The binder covers a mostly helical patch of the target, where exposed leucines and an alanine lie among several lysines and a few polar and acidic side chains. The target is a HEPN domain-containing protein from a Candidatus Woesearchaeota archaeon, possibly a single domain of it, and the binder is a nanobody of 118 residues. Every structure and every effect on binding described here is a computed prediction, and none has been measured.

Target sequence: MKEEVRRWMKQAQEDYETAKFNFDGKKYKSAAFWCQQSAEKAFKALLIKKTNEFPRIHDLTKLAKLNGSPLRILELCAKVNPAYTASRYPDSPKKYTKKECGQIIKYCEEVLKWVKKKLNS

Starting nanobody: QVKLEESGGGLVQAGGSLRLSCAASGSTLSGYSVGWFRQAPGKEREFVADIKWSDGRIYYADSVKGRFTIYRDNYKNTVYLQMNSLKPEDTAVYYCNALSDSSGRFYWGQGTQVTVSS

Modelled complex:
């Protein structure tokens, strides 16, 4: 496995741990943001392995499509995707409840498992 | 609420061509990515191609790149999939899809069968 791919995947895992830390601290919008960042970095790691480069975009559904993700994974990405915009703009009306954010963390975990399997195949 | 209606499926010989159409109604397509997924028997539904309506960006699955062309008619709210150099592995039900960028909700057509004989 390329060192660059390993570094990106390591950062993806660290962002996931940051999401869980924020969730435990009841910072649900931030936890959702870090889930989005985690999944984004994981898909970019997979693109680097596949094509030695990646697009500079944050749209998880596009990144998932470029990686040939199955529909289940694309559906999870579509649920996590809005967290990028919602967290970056303080005037965003989106609030995340504990229940919603807990689901986003589970979706992110499932996406990371899928990417890890693809990286090792 | 967007409604999608596919047409243009059928039986075609390997190496042949077919064009699918998807007419959208009930909503503007601004804020959507509109395109195609397919599902072969016993397999998961997979992405084929789409267009982001706001800026016209197009994406293809690797398996169809160079053989399939997606394009749109903004006036008719219609998306087309030109399928060339068809292979038996392209046999599937093809579903038109609209994905809302803001909500993450998927809207699906009923599907149209494409069968490629060897």
């Amino acid at each position: 496995m390329k060192e660059e791919v390993r570094r990106w995947m390591k950062q993806a895992q660290e962002d996931y741990e940051t999401a869980k830390f924020n969730f435990d601290g009841k910072k649900y919008k931030s936890a959702a943001f870090w889930c989005q960042q985690s999944a984004e970095k994981a898909f970019k790691a997979l693109l680097i392995k596949k094509t030695n480069e990646f697009p500079r975009i944050h749209d998880l559904t596009k990144l998932a499509k470029l990686n040939g993700s199955p529909l289940r994974i694309l559906e999870l990405c579509a649920k996590v995707n809005p967290a990028y915009t919602a967290s970056r703009y303080p005037d965003s009306p989106k609030k995340y409840t504990k229940k919603e954010c807990g689901q986003i963390i589970k979706y992110c975990e499932e996406v990371l498992k899928w990417v890890k399997k693809k990286l090792n195949s | 609420q967007v409604k999608l209606e596919e047409s243009g499926g059928g039986l075609v010989q390997a190496g042949g061509s077919l064009r699918l159409s998807c007419a959208a109604s009930g909503s503007t397509l601004s804020g959507y990515s509109v395109g195609w997924f397919r599902q072969a028997p016993g397999k998961e539904r997979e992405f084929v191609a789409d267009i982001k309506w706001s800026d016209g960006r197009i994406y293809y699955a690797d398996s169809v790149k160079g053989r399939f062309t997606i394009y749109r008619d903004n006036y008719k709210n219609t998306v087309y999939l030109q399928m060339n150099s068809l292979k038996p592995e392209d046999t599937a039900v093809y579903y038109c899809n609209a994905l809302s960028d803001s909500s993450g909700r998927f809207y699906w057509g009923q599907g149209t069968q494409v069968t490629v004989s060897s």

Residues are numbered sequentially along each chain, without an antibody numbering scheme. In the starting model, the binder's framework residues F37, R45 and W108 gather around target L71, and F37 also reaches L74. Binder F47 lies against target K65, which forms a salt bridge with binder D50, while binder D62 pairs with target K50. Binder Y59, in CDR2, rests on target K62. From CDR3, L99 meets target T61, and F106 covers target L74, E75 and A78. Each step makes substitutions in the running best, initially this nanobody, and is compared with it.

Step 1 is Y59E, replacing the CDR2 tyrosine that rests on target K62. Predicted binding is essentially unchanged, and the running best stays as it is. The glutamate only grazes target K62 and L66 and forms no salt bridge. A general attraction to the nearby lysines may make up for the lost ring contact.

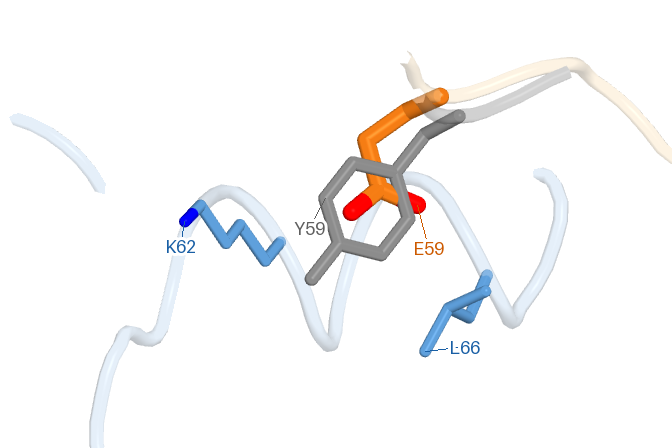
Binder Y59E beside target K62 and L66, with the old side chain in gray, the new one in orange and the target's residues in blue. Only one of the repeated predictions is pictured each time, with dashes for its possible hydrogen bonds; the text follows the consensus of the predictions, so the two can differ.

Step 2 tries G104D in CDR3, where the glycine brushes target A78. This is expected to hurt and is not kept. The aspartate makes no more of A78 than the glycine does. Elsewhere, binder E44 gains a salt bridge to target R72, and the backbones of binder R45 and target L71 form a hydrogen bond, so the contacts do not explain the loss. The loop may need a backbone shape that comes more easily to glycine.

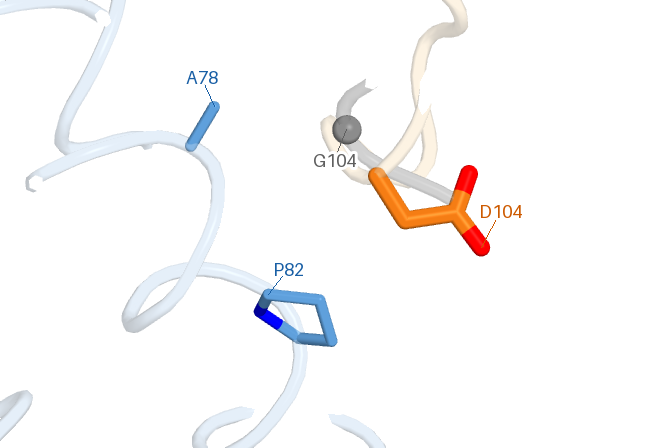
Binder G104D with target A78 and P82.

Step 3 combines S33V+D50G+Y59D. Binder S33, in CDR1, lightly touches target K62 and K65, D50 holds the salt bridge to K65, and Y59 lies on K62. The set is expected to hurt badly and is dropped. The nanobody can no longer be placed reliably on the target, so there are no new contacts to read. Losing the D50 charge pair is a plausible cause, but it cannot be separated from the other changes.

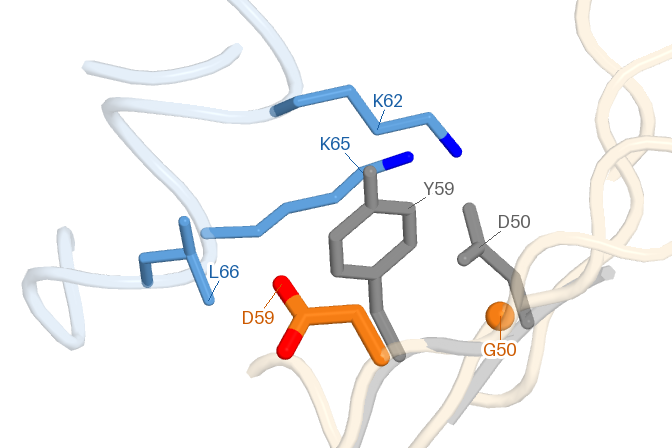
Binder Y59D and D50G, laid onto the earlier design's pose, with target K62, K65 and L66.

Step 4, D50K+Y59F+F106W, alters the binder's partner for target K65, its ring on target K62, and its ring over target L74, E75 and A78. A large loss of binding is predicted, and the variant is discarded. Its position on the target is uncertain. A lysine at binder position 50 would face the like charge of K65, and tryptophan may be too bulky at 106, though neither idea is tested alone.

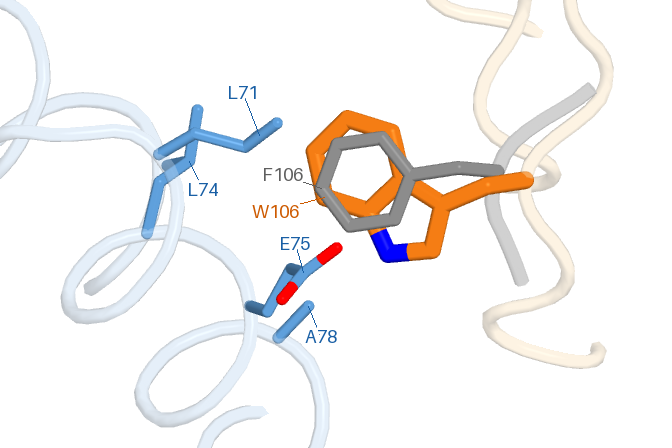
Binder F106W, laid onto the earlier design's pose, with target L71, L74, E75 and A78.

Step 5 makes K52I, at a CDR2 lysine in only glancing contact with target D59 and K62. It is expected to hurt severely, so the lysine stays. No dependable binding arrangement emerges. Isoleucine removes a positive charge near the target's aspartate and puts a branched, nonpolar group in polar surroundings, which may matter more than the faint original contacts suggest.

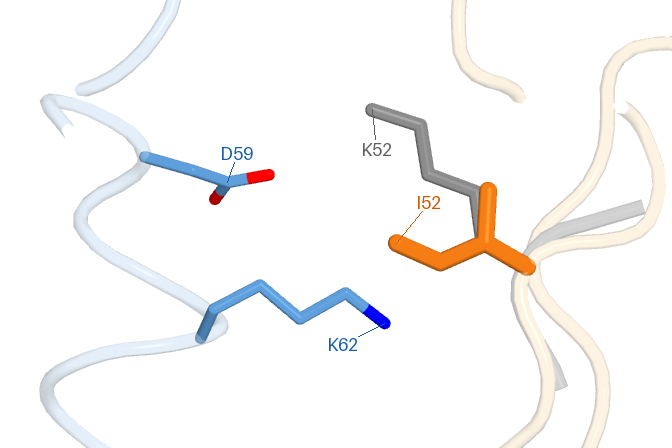
Binder K52I, laid onto the earlier design's pose, with target D59 and K62.

Step 6 is F106L, at the CDR3 phenylalanine spanning target L74, E75 and A78. This substitution is expected to hurt a great deal and is not carried forward. The modelled complex is too uncertain to yield contacts. Leucine is still hydrophobic, so the size and flat face of the ring probably count on this stretch of helix.

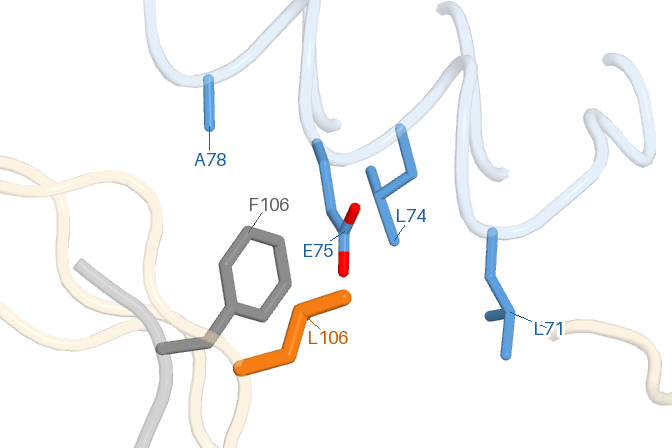
Binder F106L with target L71, L74, E75 and A78.

Step 7 returns to the tyrosine on target K62 with Y59I. The change is expected to help, and it becomes the running best. Isoleucine keeps the contact with K62 and adds one with target K65. A lysine has a long hydrocarbon stem below its charged tip, and a compact, branched side chain seems to fit against these stems better than either tyrosine or glutamate.

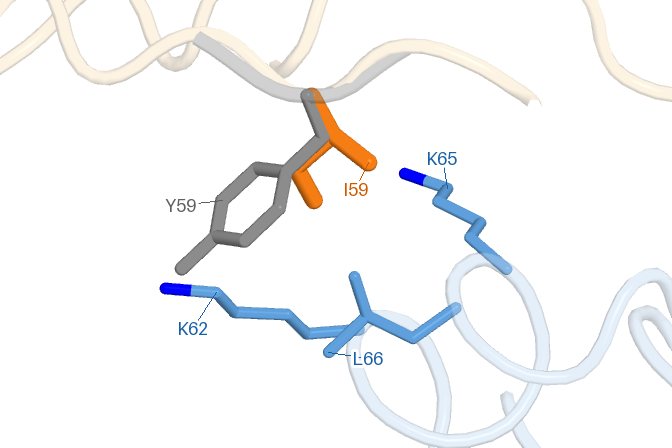
Binder Y59I with target K62, K65 and L66.

Step 8 brings S33D+D101Q+R105K. Binder S33 now just brushes target K65, while D101 and R105, in CDR3, have no lasting contact with the target. Together these are expected to help, and all three enter the running best. D33 forms a salt bridge with K65, although it also sits near the like charge of target D59. Q101 and K105 make no consistent contacts. The salt bridge is the most visible difference, but this step cannot assign the gain to it.

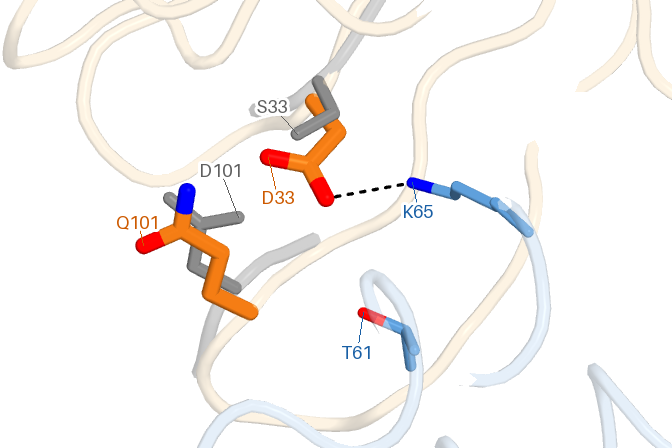
Binder S33D and D101Q with target T61 and K65.

Step 9 tests L99Y+G104K+F106L, all in CDR3. Beforehand, L99 lies against target T61, G104 skims target A78, and F106 covers target L74, E75 and A78. The combination is expected to hurt and is set aside. Y99 touches T61 and A78 and hydrogen bonds to target N81. K104 lies along target K79 and hydrogen bonds to its backbone, while L106 meets the same residues as the phenylalanine.

The nanobody also shifts. Binder D33 trades its salt bridge with target K65 for one with target K62, and binder D50 gains a bridge to K62 while losing its snug fit against K65. The added contacts may fail to offset the shift or the missing ring, but no single substitution can be blamed.

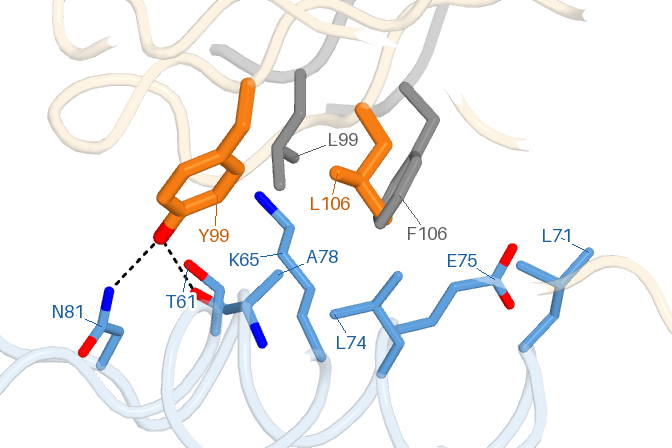
Binder F106L and L99Y with target T61, K65, L71, L74, E75, A78 and N81.

Step 10 is R57S+S100D+S103E. Binder R57, in CDR2, sits close to the like charge of target K62, and neither CDR3 serine holds a steady contact. The set is expected to help and is adopted as the running best. S57 and D100 make no persistent contact, and E103 only grazes target K79. Elsewhere, binder K52 gains a salt bridge to target D59, binder Q101 hydrogen bonds to target T61, and binder F37 settles against target L71. Relieving the repulsion and making the binder more negative probably suits this lysine-rich surface, though the individual shares are unknown.

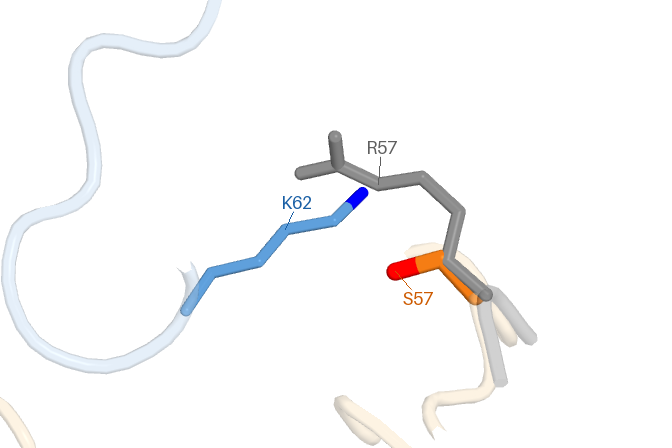
Binder R57S with target K62.

Step 11 makes D33G, at the CDR1 aspartate paired with target K65. This is expected to make little difference, and the running best keeps D33. Glycine has no steady contact, and binder Q101 loses the hydrogen bonds it makes in the running best to target T61 and N81. These polar contacts appear dispensable here, perhaps because binder D50 already supplies a counter-charge for K65. That is further reason not to credit step 8 to the salt bridge alone.

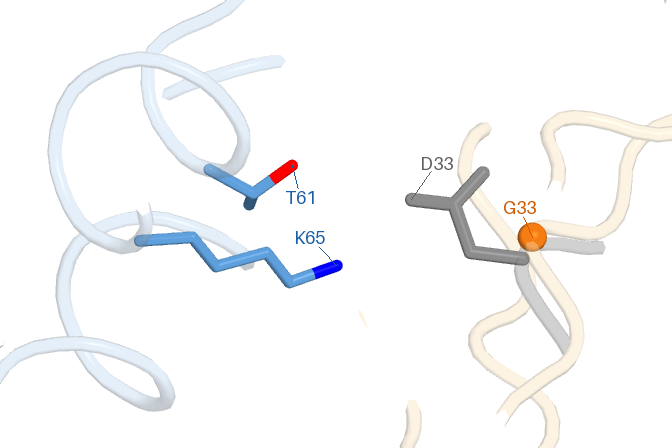
Binder D33G with target T61 and K65.

Step 12 tries F106I, again at the ring over target L74, E75 and A78. The substitution is expected to hurt, and the phenylalanine remains. Isoleucine reaches L74 and E75 but not A78, and a backbone hydrogen bond from binder G104 to target K79 disappears. As with leucine, a smaller aliphatic group seems a poor stand-in for the ring, which may also help position the neighbouring loop.

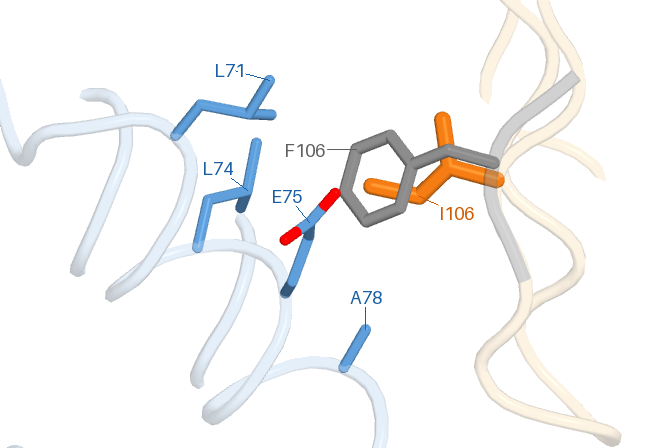
Binder F106I with target L71, L74, E75 and A78.

Step 13 is G104E, at the glycine whose backbone hydrogen bonds to target K79. It is expected to hurt heavily and is rejected. Glutamate lies against target A78, K79 and P82, but the hydrogen bond is no longer seen. Aspartate here is also unfavourable, as is the combination containing lysine, which suggests that a side chain interferes with the loop's shape or close approach. Touching more of the target need not improve predicted binding.

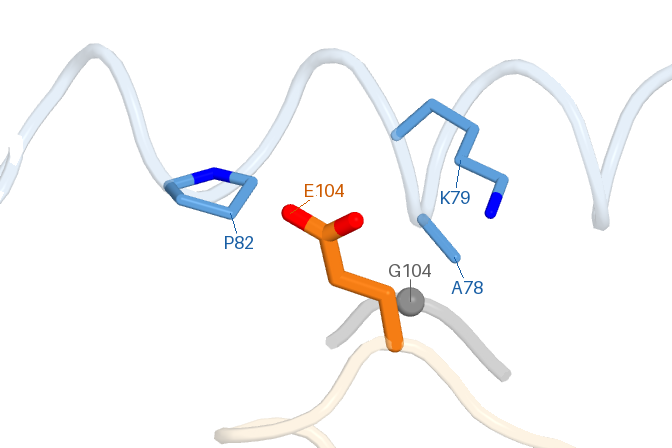
Binder G104E with target A78, K79 and P82.

Step 14 makes V34M, at a CDR1 valine with no regular contact with the target. It is expected neither to help nor to hurt appreciably, and the running best is unchanged. Methionine likewise stays clear of the target, which probably explains the indifference.

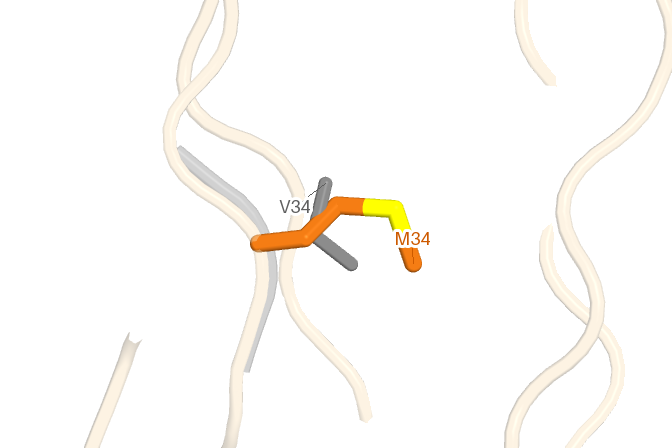
Binder V34M, with no target residue close enough to be drawn.

Step 15 joins Q101F+G104D+F106L. Binder Q101 hydrogen bonds to target T61 and N81, the G104 backbone bonds to target K79, and F106 lies over target L74, E75 and A78. The prediction is a steep loss, and none of these substitutions is kept. The variant has no trustworthy placement on the target. G104D and F106L are each unfavourable alone in the starting nanobody and could account for this, leaving the effect of Q101F unknown.

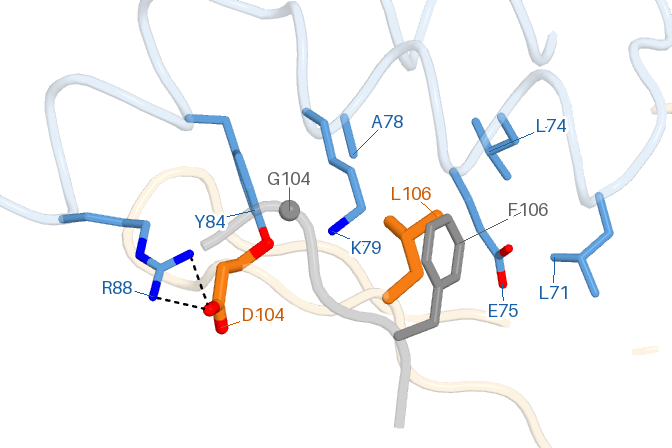
Binder F106L and G104D with target residues including L74, E75, A78 and K79.

Step 16 is V34M+I59Y+Q101N. Binder V34 has no steady contact, I59 rests against target K62 and K65, and Q101 hydrogen bonds to target T61 and N81. This set is expected to hurt, so the running best stands. M34 remains out of contact, Y59 meets K62 but not K65, and the shorter N101 merely brushes target N81 and P82. V34M is neutral alone, so undoing step 7 is a likely contributor, possibly along with shortening the glutamine.

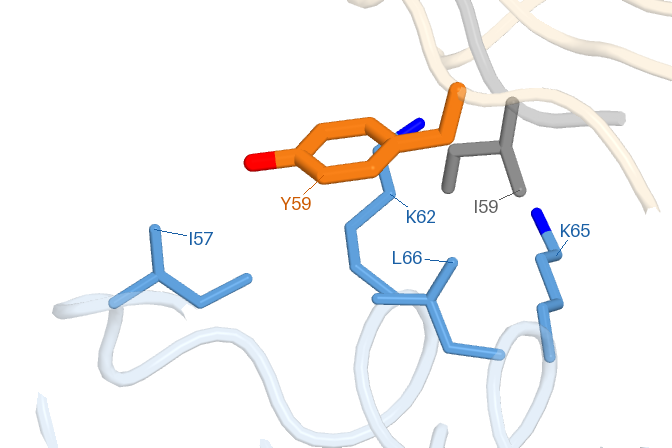
Binder I59Y with target I57, K62, K65 and L66.

The best design overall is the one from step 10, carrying S33D+R57S+Y59I+S100D+D101Q+S103E+R105K. Its interface is modelled with confidence, and it is predicted to bind far better than the starting nanobody.

Final nanobody: QVKLEESGGGLVQAGGSLRLSCAASGSTLSGYDVGWFRQAPGKEREFVADIKWSDGSIIYADSVKGRFTIYRDNYKNTVYLQMNSLKPEDTAVYYCNALDQSEGKFYWGQGTQVTVSS

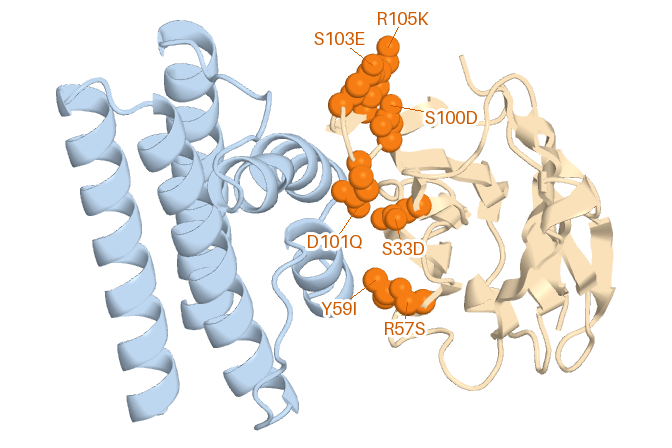
The whole final complex, with the target in pale blue, the binder in pale orange and the side chains that differ from the start as orange spheres.

Against this target, the predictions favor hydrophobic cover for the exposed leucines and a close fit around the lysines. Binder F37, R45 and W108 enclose target L71, although they are never varied here. Phenylalanine is preferred at binder 106, over target L74, E75 and A78, and glycine at 104, where the backbone meets target K79. Around target K62 and K65, the favored arrangement has isoleucine at binder 59, with F47 and the acidic D50 beside K65. Binder K52 is worth keeping opposite target D59. Binder L99 on target T61 and binder D62 paired with target K50 complete the interface, while the polar contacts of binder D33 and Q101 look optional.

The predictions argue against smaller aliphatic residues at binder 106, acidic side chains at 104 and isoleucine at 52. On weaker evidence from combined substitutions, they also discourage removing the acid at binder 50 or leaving a positive charge at binder 57, next to target K62.